The target is a response regulator receiver domain protein from Leptospira, and the sequence used here may be a single domain of it. The binding site covers a stretch of strand together with neighbouring helices and loops, and the binder is a nanobody of 116 residues. All structures are predicted, and every verdict on binding is computed from those modelled interfaces rather than measured.

Target sequence: MNPTQGNGTSTTIQTIRILIAEDDHINQIIAKRMFQKSGYEVEIVNNGLEVLTAIRRSKYDIIYLDLIMPELGGFETARRLREEFKESAEPPWIVALTAMSLADEFEEYLESGMDSFISKPYKLEDIRNSIDDYFVRKSK

Starting nanobody: EVKLVESGGGLVQPGGSLRLSCAASGSNVFLIAMGWYRQTPGKQRDLVADIWGGRSPDYGDSVKGRFTISRDNTKNTVYLQMNSLKPEDTAVYYCYGKLNPSEKYWGQGTQVTVSS

Structure prediction before any mutation:
């Protein structure tokens, strides 16, 4: 089976675990609904510190990080994730969720170890394509 | 609008080397992924190598160990160093870039010919 098939089939066996860090309750509800429409269940945490706790309890394949969060922001969270998984054969795919232009922030984006980003407000297609990118890279 | 401009293709003997370059021209944007695909007549484009987010490059199986992709993020430029070239590497090489998961760009292609 082509790894990109998970988005469009009605016979969904979700083999990946998706974590979303988003501090705004309304955005959490929107994100959960949008991912469900894409055929994926997600776990949601409120900030970067909760991401670090979650990854010690479960393996996540894709982690979506809002860049602006209380306690620990998205860039610093990504840096810590990269250090945690420095020697891992299967590190998580890290996607920034941002309203910001990355043209002025690209050095921090690269230094933090982000793999991709989606601009807010994001669309259903952006979510589906971001997951497709993960599968394409994994299937190489 | 992002425009990708390739350079560095040409004719080379088996065992030789070439270096391809691809620069994003136009506005000052950051591309989340850049890389190279290649195509022979009548076939689909195949991944040669790419870099996502400036980390962990990926390579197609047939080029791993012989080709090296690198990226100069300050110039939005990606390079492909091709060593130990073989006749089967003959193809049009296309630069590829993504602004985000939904916006993809392709260069016009540069011909690489490996022939004695």
């Amino acid at each position: 089976m082509n790894p990109t098939q998970g988005n469009g089939t009605s016979t969904t066996i979700q083999t990946i675990r998706i974590l979303i860090a988003e501090d705004d309750h309304i955005n959490q509800i929107i994100a959960k609904r949008m991912f469900q429409k894409s055929g994926y269940e997600v776990e949601i945490v409120n900030n970067g510190l909760e991401v670090l706790t979650a990854i010690r309890r479960s393996k996540y394949d894709i982690i979506y990080l809002d860049l602006i969060m209380p306690e620990l922001g998205g860039f610093e969270t990504a840096r810590r994730l990269r250090e945690e998984f420095k020697e891992s054969a299967e590190p998580p795919w890290i996607v920034a969720l941002t309203a910001m232009s990355l043209a002025d922030e690209f050095e921090e984006y690269l230094e933090s170890g982000m793999d991709s980003f989606i601009s807010k407000p994001y669309k259903l297609e952006d979510i589906r394509n971001s997951i497709d990118d993960y599968f394409v890279r994994k299937s190489k | 609008e992002v425009k990708l401009v390739e350079s560095g293709g040409g004719l080379v003997q088996p065992g030789g080397s070439l270096r391809l370059s691809c620069a994003a021209s136009g506005s000052n944007v950051f591309l989340i992924a850049m890389g190279w695909y290649r195509q022979t007549p009548g076939k689909q484009r195949d991944l040669v190598a790419d870099i996502w987010g400036g980390r962990s490059p990926d390579y197609g199986d047939s080029v791993k160990g012989r080709f090296t992709i690198s990226r100069d993020n300050t110039k939005n430029t990606v390079y492909l160093q091709m060593n130990s070239l073989k006749p089967e590497d003959t193809a049009v090489y296309y630069c590829y870039g993504k602004l985000n998961p939904s916006e993809k760009y392709w260069g016009q292609g540069t011909q690489v010919t490996v022939s004695s």

In the starting model, the binder's CDR1 lays Phe30 against the target's helical Phe106, Tyr109 and Leu110, and Ile32 against its strand residues Ser116 and Phe117. In CDR2, Trp52 rests on the target's Trp93, Asp133 and Arg137, while Asp58 pairs with its Arg137 and Lys140. CDR3 meets a polar helical surface of the target that includes Asp126, Asn129 and Asp133. Each round makes one or more swaps in the template, meaning the best design so far.

Round 1 swaps R55H in CDR2, and the variant is predicted to lose affinity for the target. The binder's Arg55 sits near a like charge, the target's Arg82, whereas histidine lies against the target's Asp115 and hydrogen bonds to it. That looks like a good trade, so the contacts do not explain the loss. The template stays.

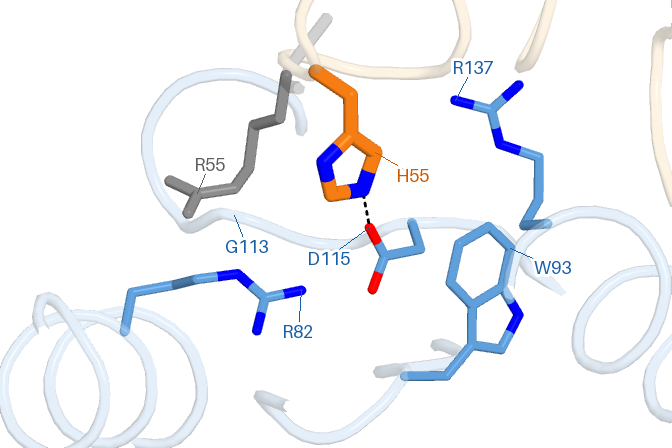
R55H, with the old side chain in gray, the new one in orange, and target residues including Arg82, Trp93 and Asp115 in blue. In every panel, a dashed line is a polar contact in that particular model; a bond that most other predictions lack is treated as absent in the text.

Round 2 tries S102F in CDR3, a variant to drop, with far worse predicted binding. The binder's Ser102 hydrogen bonds to the target's Asp126 and Asn129; with phenylalanine there, the nanobody has no reliable placement. A bulky ring without a hydroxyl probably suits this polar spot poorly.

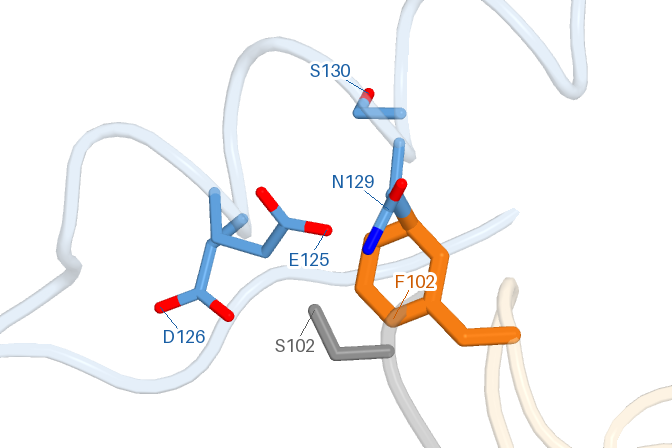
S102F beside the target's Glu125, Asp126, Asn129 and Ser130.

Round 3 combines G53M, R55Y and P101Q, a large step backward in modelled binding. In the template, Gly53 grazes the target around Tyr109 and Leu110, Arg55 lies near its Arg82, and Pro101 rests on its Asn129 and Ser130. The variant cannot be placed with confidence. Crowding in CDR2 or a loosened CDR3 could be responsible, but no single swap can be blamed.

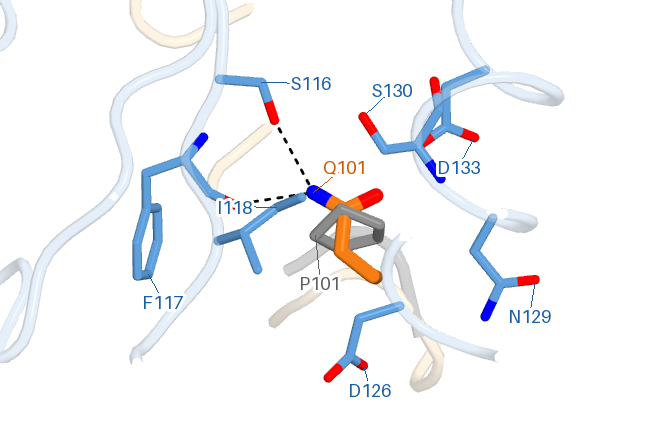
P101Q among target residues including Ile118, Asp126, Asn129 and Ser130.

Carrying I32A in round 4, the binder is expected to bind far worse than the template. Its Ile32 covers the target's Ser116 and Phe117, and trimming it to a methyl group leaves no convincing complex. This position seems to need enough length to reach the strand.

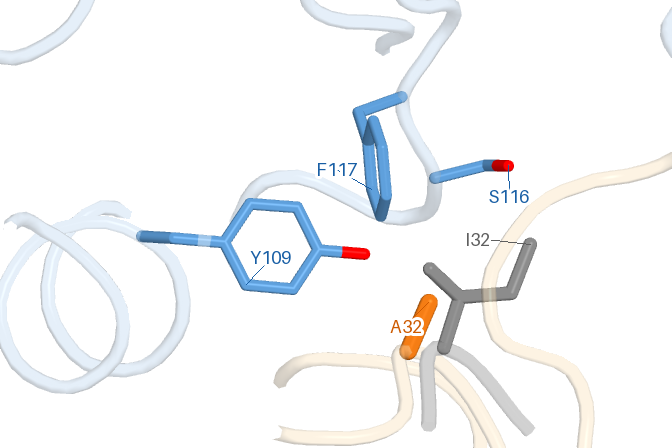
I32A facing the target's Tyr109, Ser116 and Phe117.

Round 5 pairs I32Q with G54A, and the variant is predicted to gain affinity. The binder's Gln32 keeps the packing that isoleucine had and adds hydrogen bonds to the target's Ser116 and the backbone of Phe117. An amide can both donate and accept such bonds, which plausibly suits an accessible strand. Meanwhile the binder's Ala54 settles against the target's Leu110, which glycine only brushed. Either swap may supply the gain, and both enter the template.

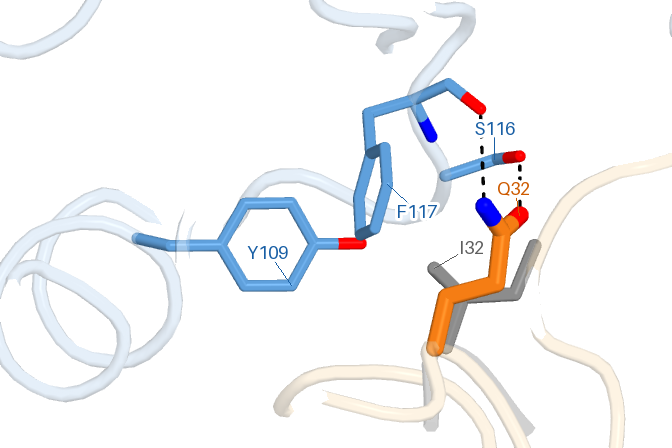
I32Q facing the target's Tyr109, Ser116 and Phe117.

Round 6 brings F30L, one to discard, as computed binding is much weaker. In this template the binder's Phe30 spans the target's Leu102, Phe106, Tyr109, Leu110 and Phe117, while leucine reaches only Phe106. Elsewhere, the binder's Asn100 picks up the target's Phe117 and its Arg55 is no longer close to the target's Arg137, without making up the difference. The patch appears to need the breadth of a ring as well as hydrophobicity.

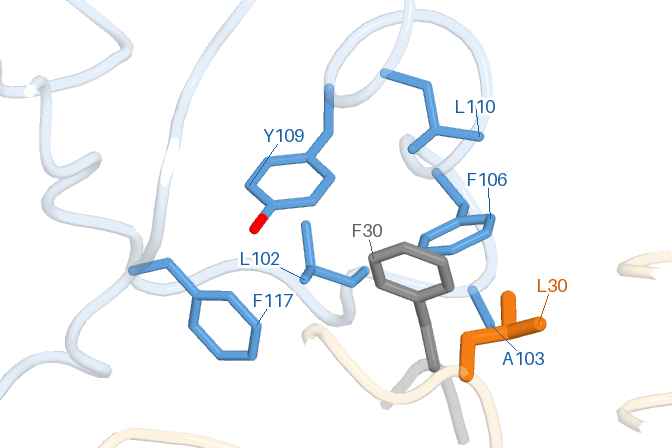
F30L with the target's Leu102, Phe106, Tyr109, Leu110 and Phe117.

In round 7, S56N is neither a clear gain nor a clear loss in predicted binding. The binder's Ser56 skims the target's Arg137, and Asn56 forms a backbone hydrogen bond with that residue. The side chain itself probably contributes little, and the template keeps serine.

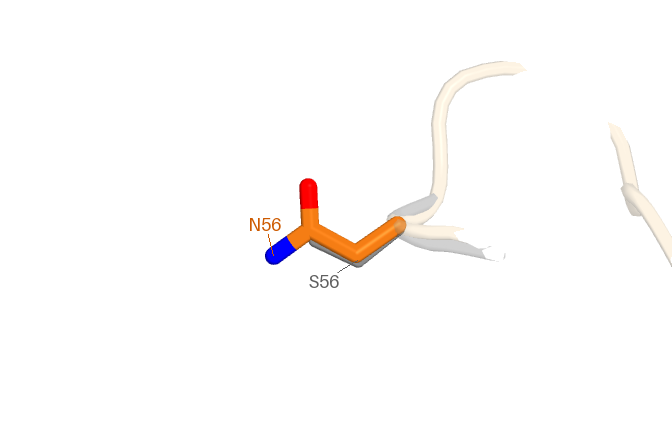
S56N, with no target residue near enough to be drawn.

With D58I and S102R in round 8, the binder is modelled to bind far worse. The template's Asp58 forms a salt bridge with the target's Arg137 and leans on Lys140, while its Ser102 bonds to the target's Asp126 and Asn129. No dependable pose survives the swaps. Arginine might seem a match for the acidic helix, but it may be too long, and the lost salt bridge could also matter.

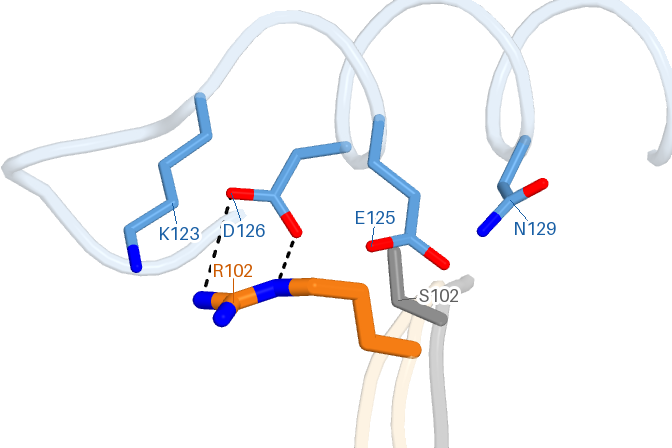
S102R near the target's Lys123, Glu125, Asp126 and Asn129.

Round 9 introduces Q32W and S56Y, and predicted affinity falls sharply. The binder gives up Gln32, which hydrogen bonds to the target's strand, and Ser56, which hardly meets the target's Arg137. Its position on the target becomes uncertain. Tryptophan's bulk against the strand is a reasonable suspect, though the tyrosine cannot be cleared.

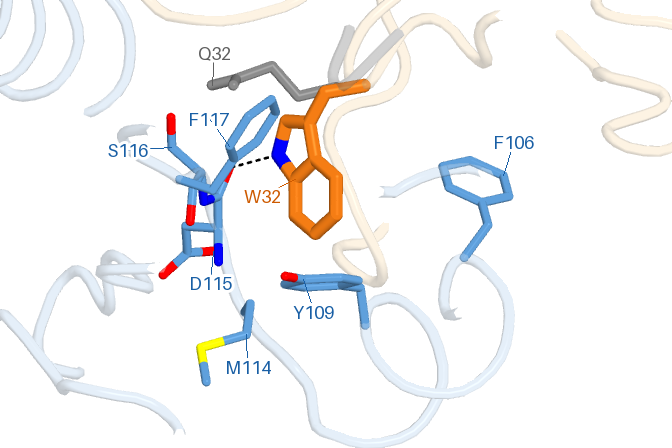
Q32W among target residues including Tyr109, Ser116 and Phe117.

Round 10 makes F30E, G53P and S102G, a variant to drop for far poorer expected binding. It yields no trustworthy complex. Glutamate puts a charge where the binder's Phe30 covered hydrophobic target residues, proline restricts the backbone near the target's Leu110, and glycine removes the hydroxyl facing the target's Asp126 and Asn129. Any of these could contribute.

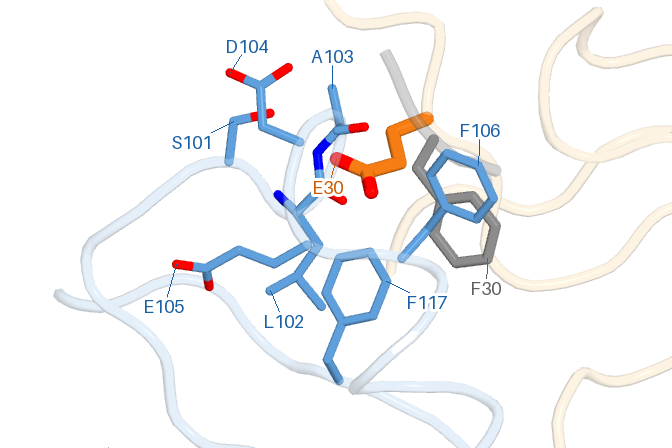
F30E, laid onto the earlier design's pose, with target residues including Leu102, Phe106 and Phe117.

In round 11, R55L is an improvement over the template in predicted binding. By now the binder's Arg55 touches the target's Trp93 and forms a salt bridge with Asp115, but also lies near the target's positive Arg82 and Arg137. Leucine keeps the Trp93 contact and sheds both the bridge and the repulsion. Since histidine fared worse on the earlier template, a nonpolar side chain may matter beyond simply removing charge.

The effects extend further. The binder's Leu99 now meets the target's Phe117 and its Asn100 hydrogen bonds to the target's Ser119, while its Asp50 and Ser102 lose their links to the target's Lys140 and Asn129, respectively. R55L joins the template.

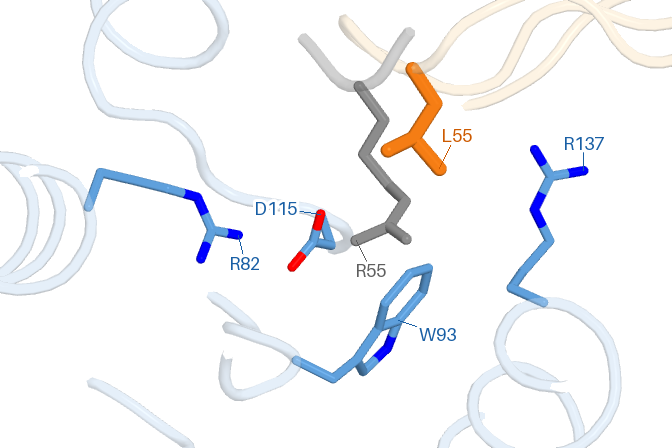
R55L with the target's Arg82, Trp93, Asp115 and Arg137.

Carrying W52Y, D58N and K104E in round 12, the binder is predicted to bind better. Its Tyr52 retains tryptophan's packing against the target's Trp93, Asp133 and Arg137, and adds hydrogen bonds to Ser116 and Asp133. Its Asn58 gives up a salt bridge to the target's Lys140, and position 104 makes no lasting contact before or after. The binder's Leu55 also gains contact with the target's Arg137. The tyrosine hydroxyl is an appealing explanation, but it is not tested alone. All three swaps go forward.

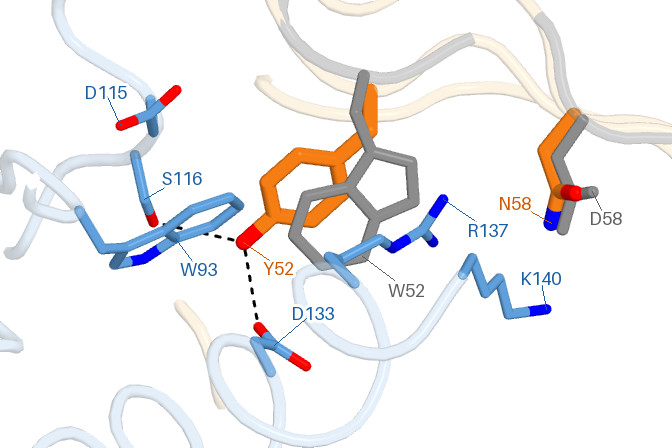
W52Y and D58N with the target's Trp93, Ser116, Asp133, Arg137 and Lys140.

Round 13 applies F30M, Q32F and Y52D, and the variant is expected to lose a great deal of affinity. The binder loses the ring over the target's Phe106 patch, the amide bonded to its strand, and the ring against its Trp93. Aspartate may also be repelled by the target's Asp133. No credible pose emerges, and the separate costs are unknown.

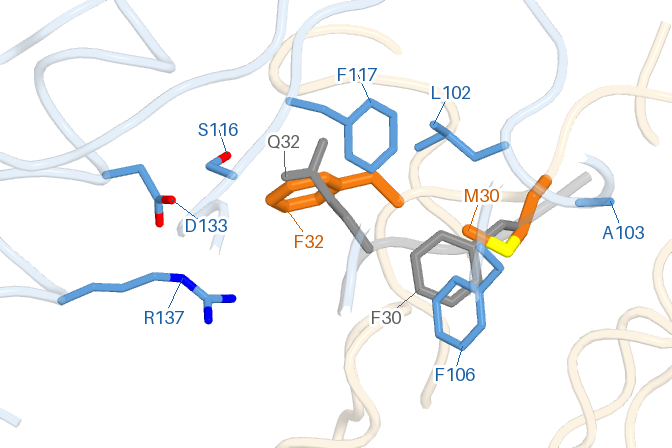
F30M and Q32F with target residues including Leu102, Phe106, Ser116 and Phe117.

Round 14 tests S102K, which is set aside for far weaker modelled binding. The binder's Ser102 now nestles against the target's Glu125 and Asp126, hydrogen bonding to the latter. Lysine offers a complementary charge, yet the complex becomes uncertain. Taken with S102F, this suggests that a compact fit matters more here than charge pairing.

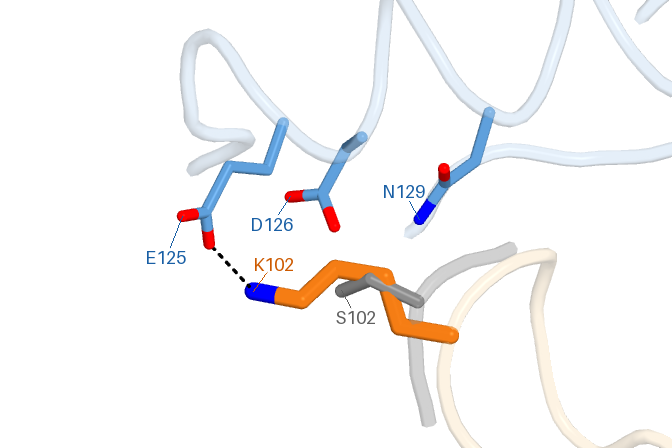
S102K beside the target's Glu125, Asp126 and Asn129.

In round 15, Y52F, P101G and S102R together are a major setback for predicted binding, leaving no well-defined pose. Phenylalanine lacks the hydroxyl directed at the target's Ser116 and Asp133, glycine removes the proline ring lying on its Ile118 and polar helix, and arginine adds bulk by its Asp126. Large residues at binder position 102 are costly on their own, so this says little about the other swaps.

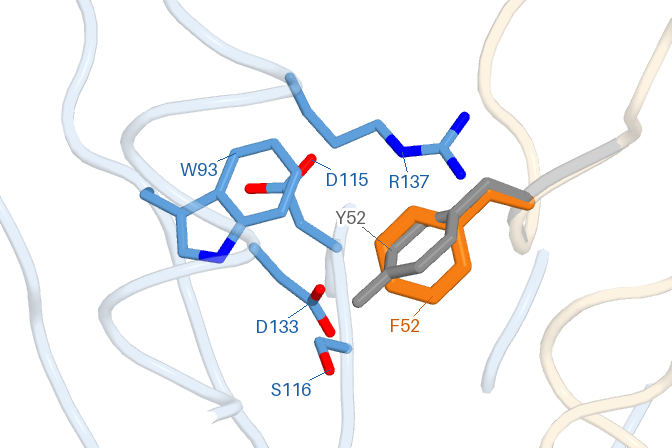
Y52F, laid onto the earlier design's pose, with the target's Trp93, Ser116, Asp133 and Arg137.

With V29F in round 16, the binder is computed to bind far worse than the template. Its Val29 in CDR1 only brushes the target's loop residues Ser101 and Ala103, and phenylalanine still brushes Ser101. So small a change in contacts does not explain the loss; a disturbed CDR1 shape is one possibility.

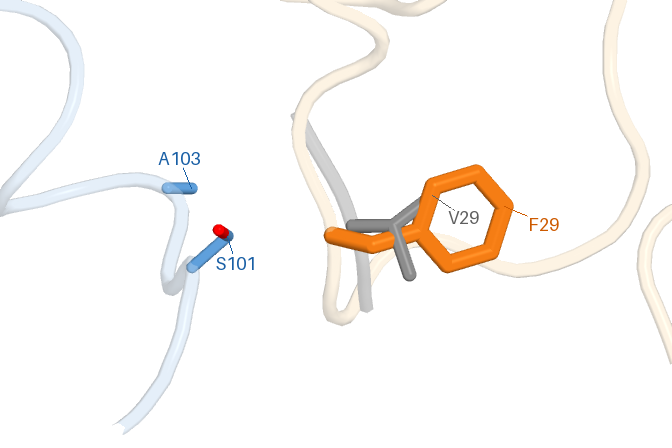
V29F near the target's Ser101 and Ala103.

Round 17 joins Y52P and G53T, and the variant is predicted to lose affinity heavily. The template's Tyr52 packs and hydrogen bonds between the target's strands and helix, while its Gly53 just reaches the target's Leu110. The variant finds no secure placement. Losing the aromatic ring, restricting the CDR2 backbone, or both could account for that.

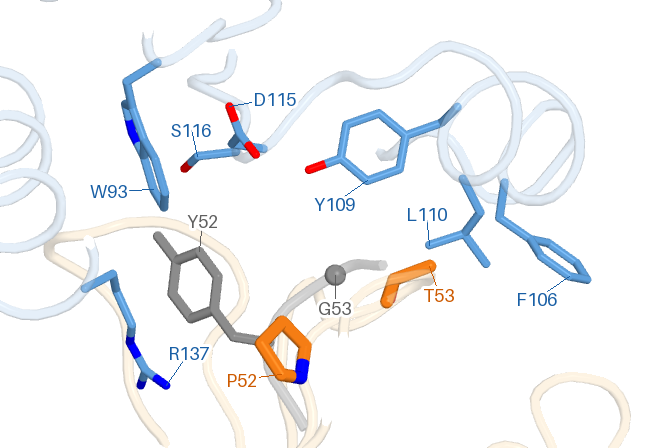
Y52P and G53T, laid onto the earlier design's pose, with target residues including Trp93, Leu110, Ser116 and Arg137.

Round 18 combines N28D, Y52W and N100Q, a variant to drop, with much worse predicted binding. The binder's Asn28 has a backbone hydrogen bond to the target's Ser101 that aspartate loses. Its Trp52 still lies on the target's Trp93 and Asp133, but lacks tyrosine's hydrogen bonds and its packing with Ser116 and Arg137. The binder's Gln100 preserves the bonds to the target's Ser119 and adds packing there, as its Gln32 does on the target's Ser116. The lost contacts point toward positions 28 and 52 without separating them.

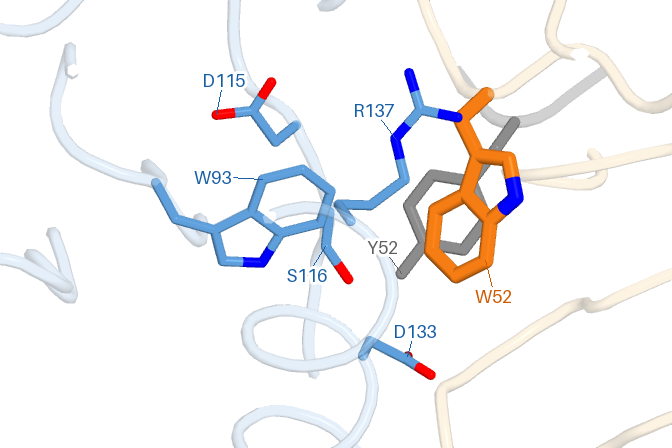
Y52W with the target's Trp93, Asp115, Ser116, Asp133 and Arg137.

The best design overall is the template from round 12, which carries I32Q, W52Y, G54A, R55L, D58N and K104E. It is predicted to bind far better than the starting nanobody, and its interface is modelled with confidence.

Final nanobody: EVKLVESGGGLVQPGGSLRLSCAASGSNVFLQAMGWYRQTPGKQRDLVADIYGALSPNYGDSVKGRFTISRDNTKNTVYLQMNSLKPEDTAVYYCYGKLNPSEEYWGQGTQVTVSS

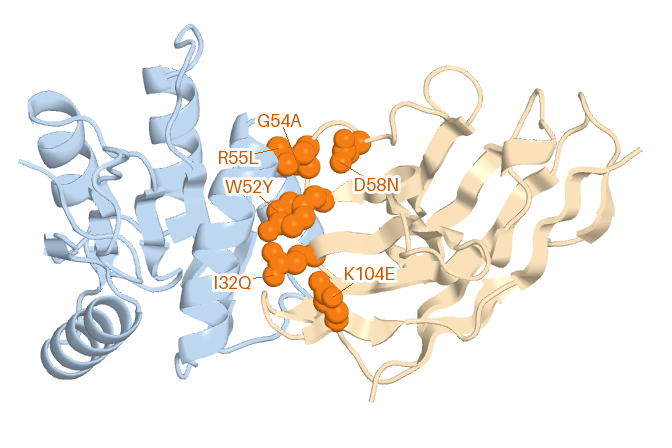
The whole final complex, with the target in pale blue, the binder in pale orange, and side chains that differ from the start as orange spheres.

Against this target, the predictions favor aromatic packing supported by well-placed neutral hydrogen bonding groups. In the binder's CDR1, that means phenylalanine at 30 over the target's hydrophobic Phe106 patch, and a side chain at 32 that reaches the target's Ser116 and Phe117. In CDR2, it means an aromatic ring at 52 and a nonpolar leucine at 55, both against the target's Trp93. Glutamine at 32 and tyrosine at 52 add hydrogen bonds while retaining packing, though each gain comes alongside other swaps.

In CDR3, the favored design keeps a small, polar Ser102 against the target's Asp126, Pro101 on the same helix, and Asn100 bonded to the target's Ser119. Salt bridges complete the interface, from the binder's Asp50, Lys98 and Glu103 to the target's Arg137, Asp133 and Lys123, respectively.

The predictions argue most clearly against large side chains at binder position 102, even positively charged ones, and against phenylalanine at 29, leucine at 30 and alanine at 32. Arginine and histidine are less favored at 55. Replacing Gly53 or Pro101 also calls for caution, although that evidence comes only from combined swaps.